# Fitting a nanobody to a VapC family toxin

This site on a VapC family toxin, from a type II toxin-antitoxin system of Actinomycetota, poses a mixed chemical problem. Aromatic and aliphatic side chains lie among acids, arginines and loop backbone, so a binder has to cover the greasy parts without leaving buried polar groups unpaired.

Target sequence: MSAVYVVDAGAAVALARQWHDVDGDRFELFAPTLLRSQVLALLRREAATQGGDPATLLELAQSACRLPRRLLGDAVLRQTAWNLALSNEWESTYDAEYIALTQLHGTALVATDPDLRARAEGLVDVCSVADLIAP

Starting nanobody: EVQLQESGGGLVQAGGSLRLSCAASGRTDDDNPMGWFRQAPGKEREFVAEILGSGSVTYYADSVKGRFTISRDNAKNTVYLQMNSLKPEDTAVYYCAAYDFGSRRSLYWGQGTQVTVSS

In silico complex, binder last:
């Protein structure tokens, strides 16, 4: 039985660039369905601000969105994320979806976004991409 | 279950060329990431080249850029590595790898094929 890790958009992209280190026998990756939109936005912004070939970055986005074994967006996740954002006085539920999914199903949250990492502190265990793929 | 079989290795003189093939069987999508890695004796396995999607996106290690070309033939479910201007430092066992999004295991490796470049 493999450990479940929840990944944010930056982590999914980083793992897609290192797909050969992503071993489904060691761990499983979950994310909210929101991941698809956030990966696309992240890489579009990278193309706009840092350059790079847009077609190349779109293919990377598609790979990153396929890496999680499960993308979840059911009513339980939405209600848990709402309650979490409300109790922490967060103005948005986006980070709460990742944190809530980790509380419901995950061993840890693998996040690269500093705001998400800060909000997750004390609520779930947080690790880096490097920690996840280390031997 | 995805299986990968490399072929095309051998002995070649410096400056020569070889073409490696990696045939994939089992449950694979046309857009699975696939790539080539190599391991010289006493060294860690290193990235050589990869191909994403239907064949439009490729990446290369700096040490092989301009000399090696990765390509895929989706009809044959096969990826190729054309190696030109070979150097003795290219001597290694070359491994094919693939990521299959549809399988539980995900990451698959071939058994490897030896490439030896003599001076």
């Amino acid at each position: 039985m493999s450990a479940v890790y929840v990944v944010d958009a930056g982590a999914a992209v980083a793992l897609a660039r290192q797909w050969h280190d992503v071993d489904g026998d060691r761990f499983e990756l979950f994310a909210p369905t929101l991941l698809r939109s956030q990966v696309l936005a992240l890489l579009r912004r990278e193309a706009a601000t840092q350059g790079g070939d847009p077609a190349t970055l779109l293919e990377l986005a598609q790979s990153a969105c396929r890496l999680p074994r499960r993308l979840l967006g059911d009513a339980v996740l939405r209600q848990t994320a709402w309650n979490l954002a409300l109790s922490n006085e967060w103005e948005s539920t986006y980070d709460a979806e990742y944190i809530a999914l980790t509380q419901l199903h995950g061993t840890a949250l693998v996040a690269t976004d500093p705001d998400l990492r800060a909000r997750a502190e004390g609520l779930v265990d947080v690790c880096s991409v490097a920690d996840l793929i280390a031997p | 279950e995805v299986q990968l079989q490399e072929s095309g290795g051998g002995l070649v003189q410096a400056g020569g060329s070889l073409r490696l093939s990696c045939a994939a069987s089992g449950r694979t999508d046309d857009d699975n990431p696939m790539g080539w890695f190599r391991q010289a004796p006493g060294k860690e396995r290193e990235f050589v080249a990869e191909i994403l999607g239907s064949g439009s996106v490729t990446y290369y290690a700096d040490s092989v850029k301009g000399r090696f070309t990765i390509s895929r033939d989706n009809a044959k479910n096969t990826v190729y590595l054309q190696m030109n201007s070979l150097k003795p430092e290219d001597t290694a066992v070359y491994y094919c790898a693939a990521y299959d999004f549809g399988s539980r295991r995900s990451l698959y490796w071939g058994q490897g094929t030896q490439v030896t470049v003599s001076s």

All structures and binding outcomes here are computed predictions, not measurements. Residues are numbered sequentially along each chain, not by an antibody scheme. Each step makes one swap in the parent sequence, meaning the best design so far.

## Step 1: R105→L

The binder's R105, in CDR3, forms a salt bridge with target D25 and a backbone-to-backbone hydrogen bond with target G24. With leucine here, predicted binding goes down, and the parent sequence stays.

The variant cannot be placed reliably on the target, so its contacts are unknown. Leucine cannot pair with an acid or donate a side-chain hydrogen bond, which is a plausible cost.

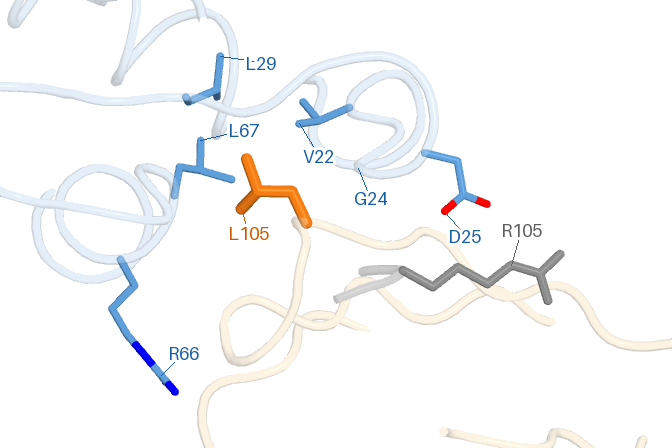
R105→L laid onto the parent's pose near target G24, D25 and R66, with the old side chain gray, the new one orange and target residues blue. Only one of the repeated predictions is pictured each time, with dashes for its possible hydrogen bonds; only those that persist from model to model count as bonds in the text.

## Step 2: Y99→R

Y99 in the binder's CDR3 rests against target W19, V22 and L67. Introducing arginine decreases the predicted affinity, and the swap is dropped.

No dependable binding mode emerges. These target neighbours are hydrophobic, so arginine probably gives up water around its charge without finding a partner.

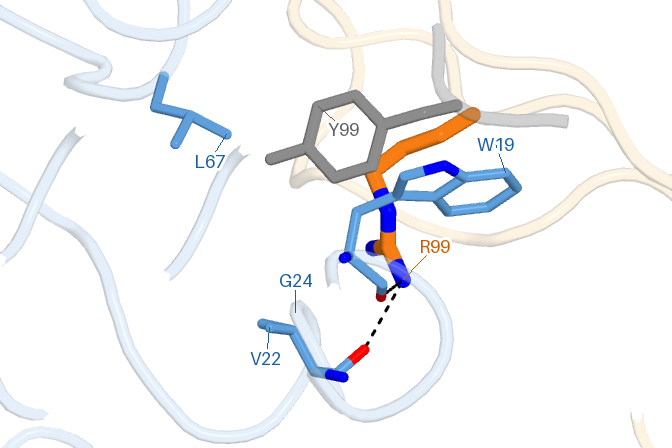
Y99→R beside target W19, V22 and L67.

## Step 3: S56→M

The binder's S56, in CDR2, hydrogen-bonds to target E59. After the swap to methionine, modelled binding deteriorates, so serine is kept.

The variant's placement is uncertain. Methionine removes the hydroxyl and puts a longer, nonpolar chain beside a carboxylate, and either change could be responsible.

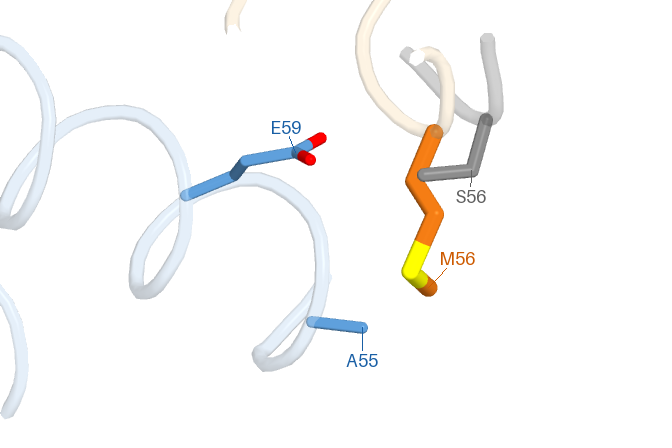
S56→M with target A55 and E59.

## Step 4: L107→Y

L107 in the binder's CDR3 lies against target W19 and H20. The binder carrying tyrosine is predicted to underperform the parent sequence, and it is set aside.

There is no trustworthy structure to inspect. A rigid phenol ring may be too large for the space that leucine occupies beside the target's rings.

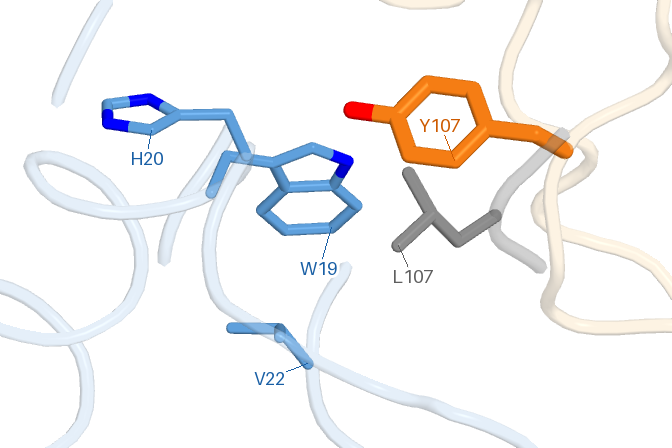
L107→Y next to target W19, H20 and V22.

## Step 5: L107→F

Phenylalanine, a ring without the hydroxyl, replaces the same binder leucine against target W19 and H20. On this prediction, the swap would make binding weaker, so leucine stays.

The binding geometry is again unresolved. Because both aromatics lose, size or shape is a likelier problem than tyrosine's hydroxyl alone.

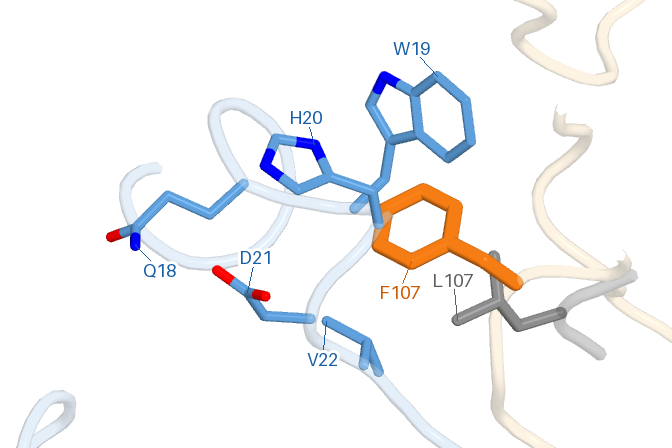
L107→F overlaid on the parent's pose, with target Q18 through V22.

## Step 6: R104→Y

The binder's R104, in CDR3, sits close to another positive charge, target R69. With tyrosine in its place, computed binding goes down, and arginine is retained.

The variant has no well-defined position on the target, so contacts do not explain the loss. Arginine may contribute more than the apparent repulsion costs, perhaps through nearby target acids.

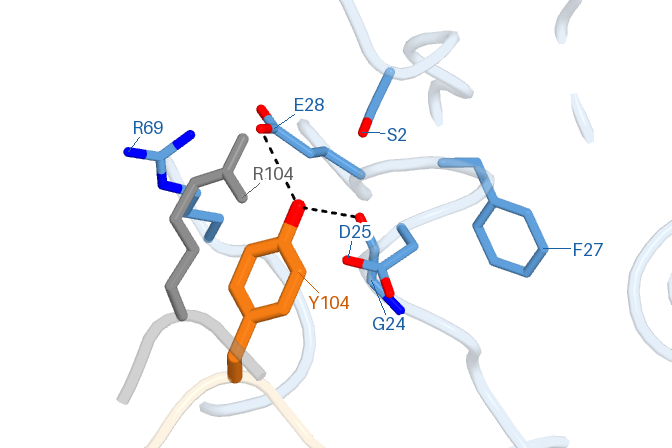
R104→Y among target S2, D25, E28 and R69.

## Step 7: Y99→L

Leucine replaces the binder's CDR3 tyrosine, which touches target W19, V22 and L67. Introducing it greatly increases predicted affinity, and this variant becomes the parent sequence.

L99 keeps the contacts with W19 and V22 but no longer reaches L67. Meanwhile, binder R105 gains hydrogen bonds to the backbone of target R66, L67 and P68. The smaller side chain probably preserves the hydrophobic contact while making room for R105 to reach that backbone.

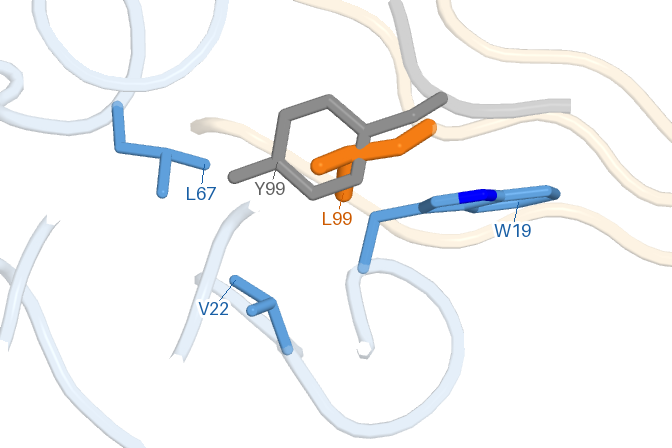
Y99→L with target W19, V22 and L67.

## Step 8: V57→T

V57 in the binder's CDR2 leans on target T56 and E59. After the swap to threonine, modelled binding improves, and the change is carried forward.

T57 still touches both residues and now hydrogen-bonds to E59 through its side chain and its backbone. Threonine has nearly the shape of valine, so it likely keeps the fit while offering the carboxylate a hydroxyl.

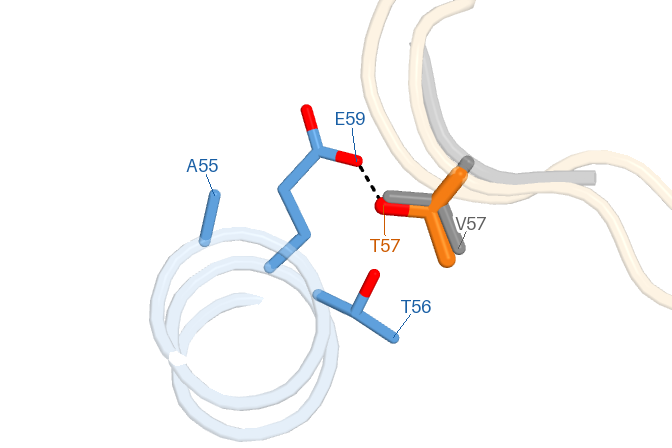
V57→T beside target A55, T56 and E59.

## Step 9: M34→W

The binder's M34, in CDR1, only grazes target W19. The tryptophan variant outperforms the parent sequence in predicted binding and takes its place.

Binder W34 makes equally marginal contact, and binder R105 loses its packing against target L67. These contacts do not explain the gain. The larger side chain might act within the nanobody by supporting its loops, but that is conjecture.

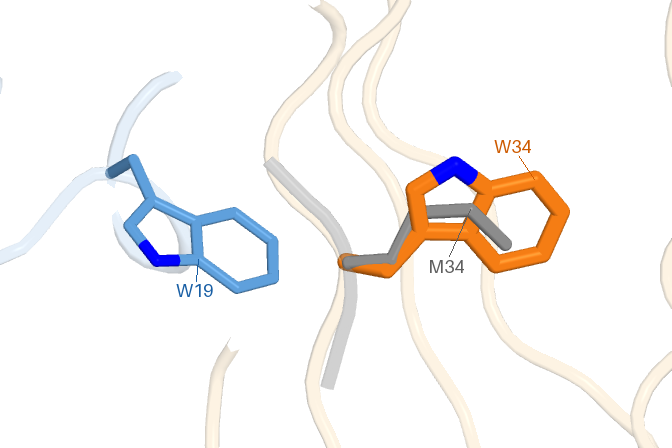
M34→W with target W19.

## Step 10: R105→L

In the current parent sequence, binder R105 hydrogen-bonds to the backbone of target R66, L67 and P68, despite lying near R66's charge. Its own backbone pairs with that of target G24. With leucine, predicted binding goes down, so arginine stays.

L105 keeps the G24 bond and nestles against target V22, L29 and L67, while binder S103 gains a backbone hydrogen bond to target R69. However, the bonds to R66, L67 and P68 disappear. The binder also loses the contacts of F101 with target S63, S106 with target D25 and L107 with target D23. The added hydrophobic contact apparently does not repay these losses.

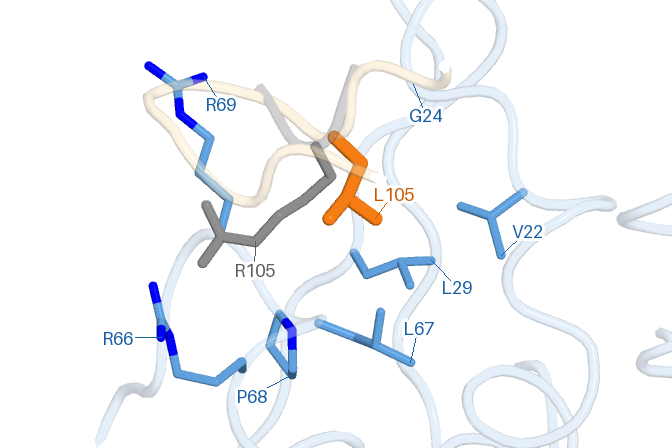
R105→L among target V22, G24, L29 and R66 through R69.

## Step 11: E50→I

E50 in the binder's CDR2 both hydrogen-bonds to target W19 and lies against it. On this prediction, isoleucine would make binding much weaker, and it is rejected.

No reliable complex is predicted. The indole of tryptophan carries an NH donor that glutamate can satisfy and isoleucine cannot, which may be why a greasier neighbour does not help.

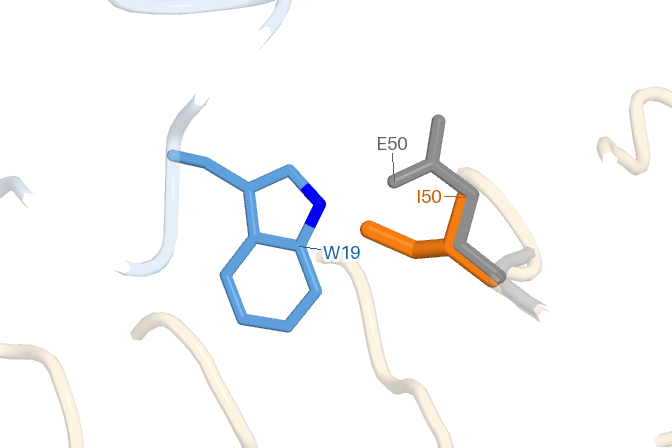
E50→I laid onto the parent's pose, with target W19.

## Step 12: S106→R

The binder's S106, in CDR3, hydrogen-bonds to target D25. Introducing arginine decreases the computed affinity, and serine remains.

R106 forms a salt bridge with D25, but binder F101 loses contact with target S63. The long side chain may shift CDR3, costing more than the new charge pair returns.

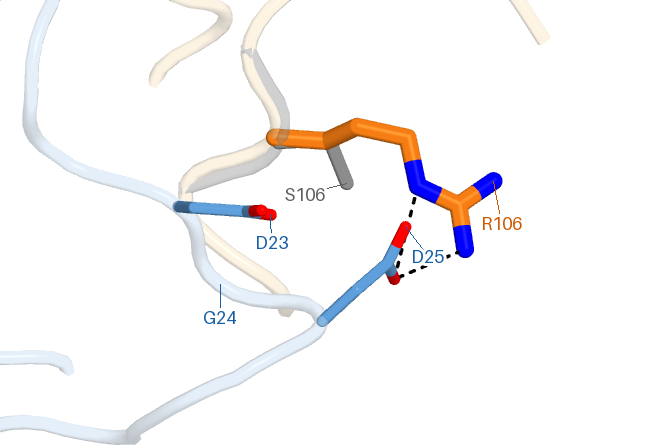
S106→R near target D23, G24 and D25.

## Step 13: G53→H

G53 in the binder's CDR2 makes only glancing contact with target E59 and S63. After the swap to histidine, predicted binding deteriorates sharply, so glycine is kept.

The variant's position is too uncertain to interpret. There may be no room for a ring against the target helix, or the loop may need a backbone conformation that favors glycine.

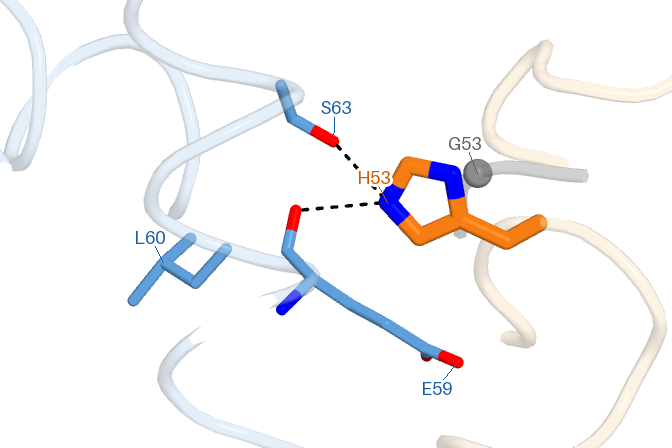
G53→H with target E59, L60 and S63.

## Step 14: L99→Y

The binder's L99 touches target W19 and V22, and this swap restores the starting tyrosine with binder T57 and W34 now present. The variant falls far short of the parent sequence in modelled binding, and leucine stays.

Y99 reaches target L67 again, and binder R105 regains its salt bridge with target D25. Binder E50 loses its packing against W19, while T57 loses both its packing and its backbone hydrogen bond with target E59. The bulkier ring seems to change how the nanobody sits, with effects reaching CDR2.

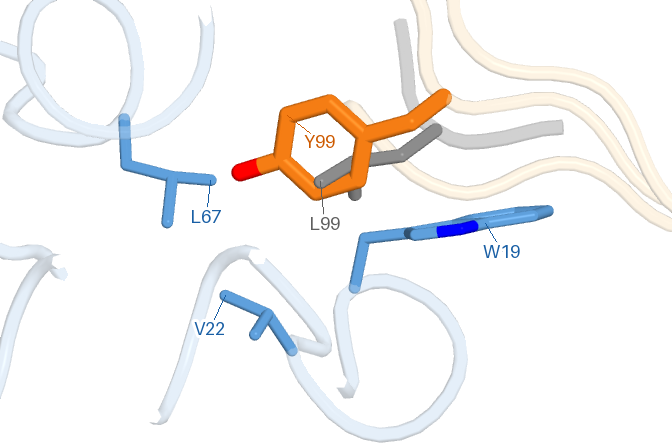
L99→Y beside target W19, V22 and L67.

## Step 15: L107→I

Binder L107 now contacts target W19, H20 and D23. Its isomer isoleucine would, on this prediction, make binding much weaker, and the parent sequence stands.

The variant yields no credible placement. Isoleucine has the same size but branches nearer the backbone. Together with the tyrosine and phenylalanine results, this suggests that the position depends on leucine's particular shape.

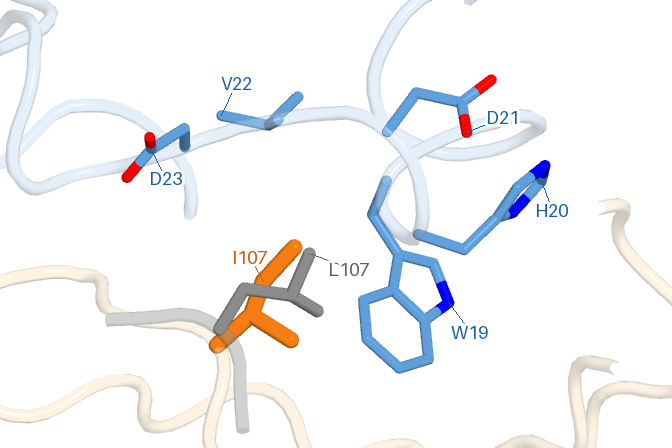
L107→I with target W19 through D23.

## The resulting design: M34→W/V57→T/Y99→L

The best design overall is the one from step 9. It is predicted to bind far better than the starting nanobody, with a confidently modelled interface.

Final sequence: EVQLQESGGGLVQAGGSLRLSCAASGRTDDDNPWGWFRQAPGKEREFVAEILGSGSTTYYADSVKGRFTISRDNAKNTVYLQMNSLKPEDTAVYYCAALDFGSRRSLYWGQGTQVTVSS

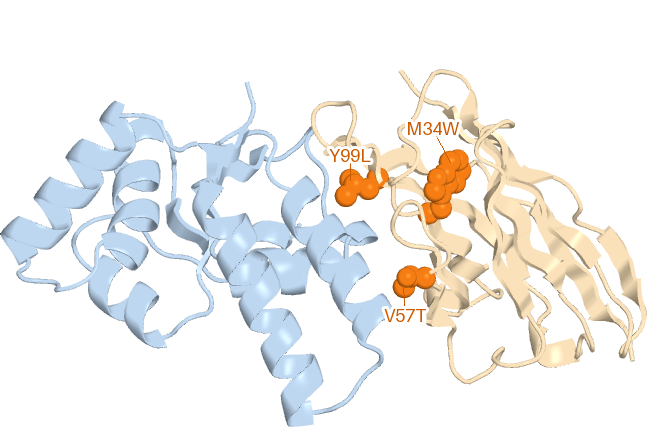
The whole final complex, with the target pale blue, the binder pale orange and the side chains of M34→W/V57→T/Y99→L as orange spheres.

## What this target wants from a binder

The predictions favor a closely fitted surface around target W19, H20 and V22, supplied by binder P33, F37, A97, L99 and L107, with E50 accepting a hydrogen bond from W19. Leucine is the best residue tried at both 99 and 107. Tryptophan is favored over methionine at binder position 34, for reasons the contacts leave open.

Around that centre, the predictions favor well-placed polar groups. Target E59 suits small hydroxyl side chains at binder positions 56 and 57. Target R66 pairs with binder D29 and D31, and binder F101 covers target S63, R66 and L67, although no swap tests those binder positions. In CDR3, R105 bonds to target backbone and S106 to target D25. In the final model, binder R104 reaches target S2 and E28 despite the nearby R69.

The predictions argue against tyrosine or arginine at binder position 99, aromatics or isoleucine at 107, and a bulky replacement for G53 or S106. They also disfavor trading the polar side chains at 50, 56, 104 and 105 for more hydrophobic ones, even where that removes a like-charge pair or adds nonpolar contact.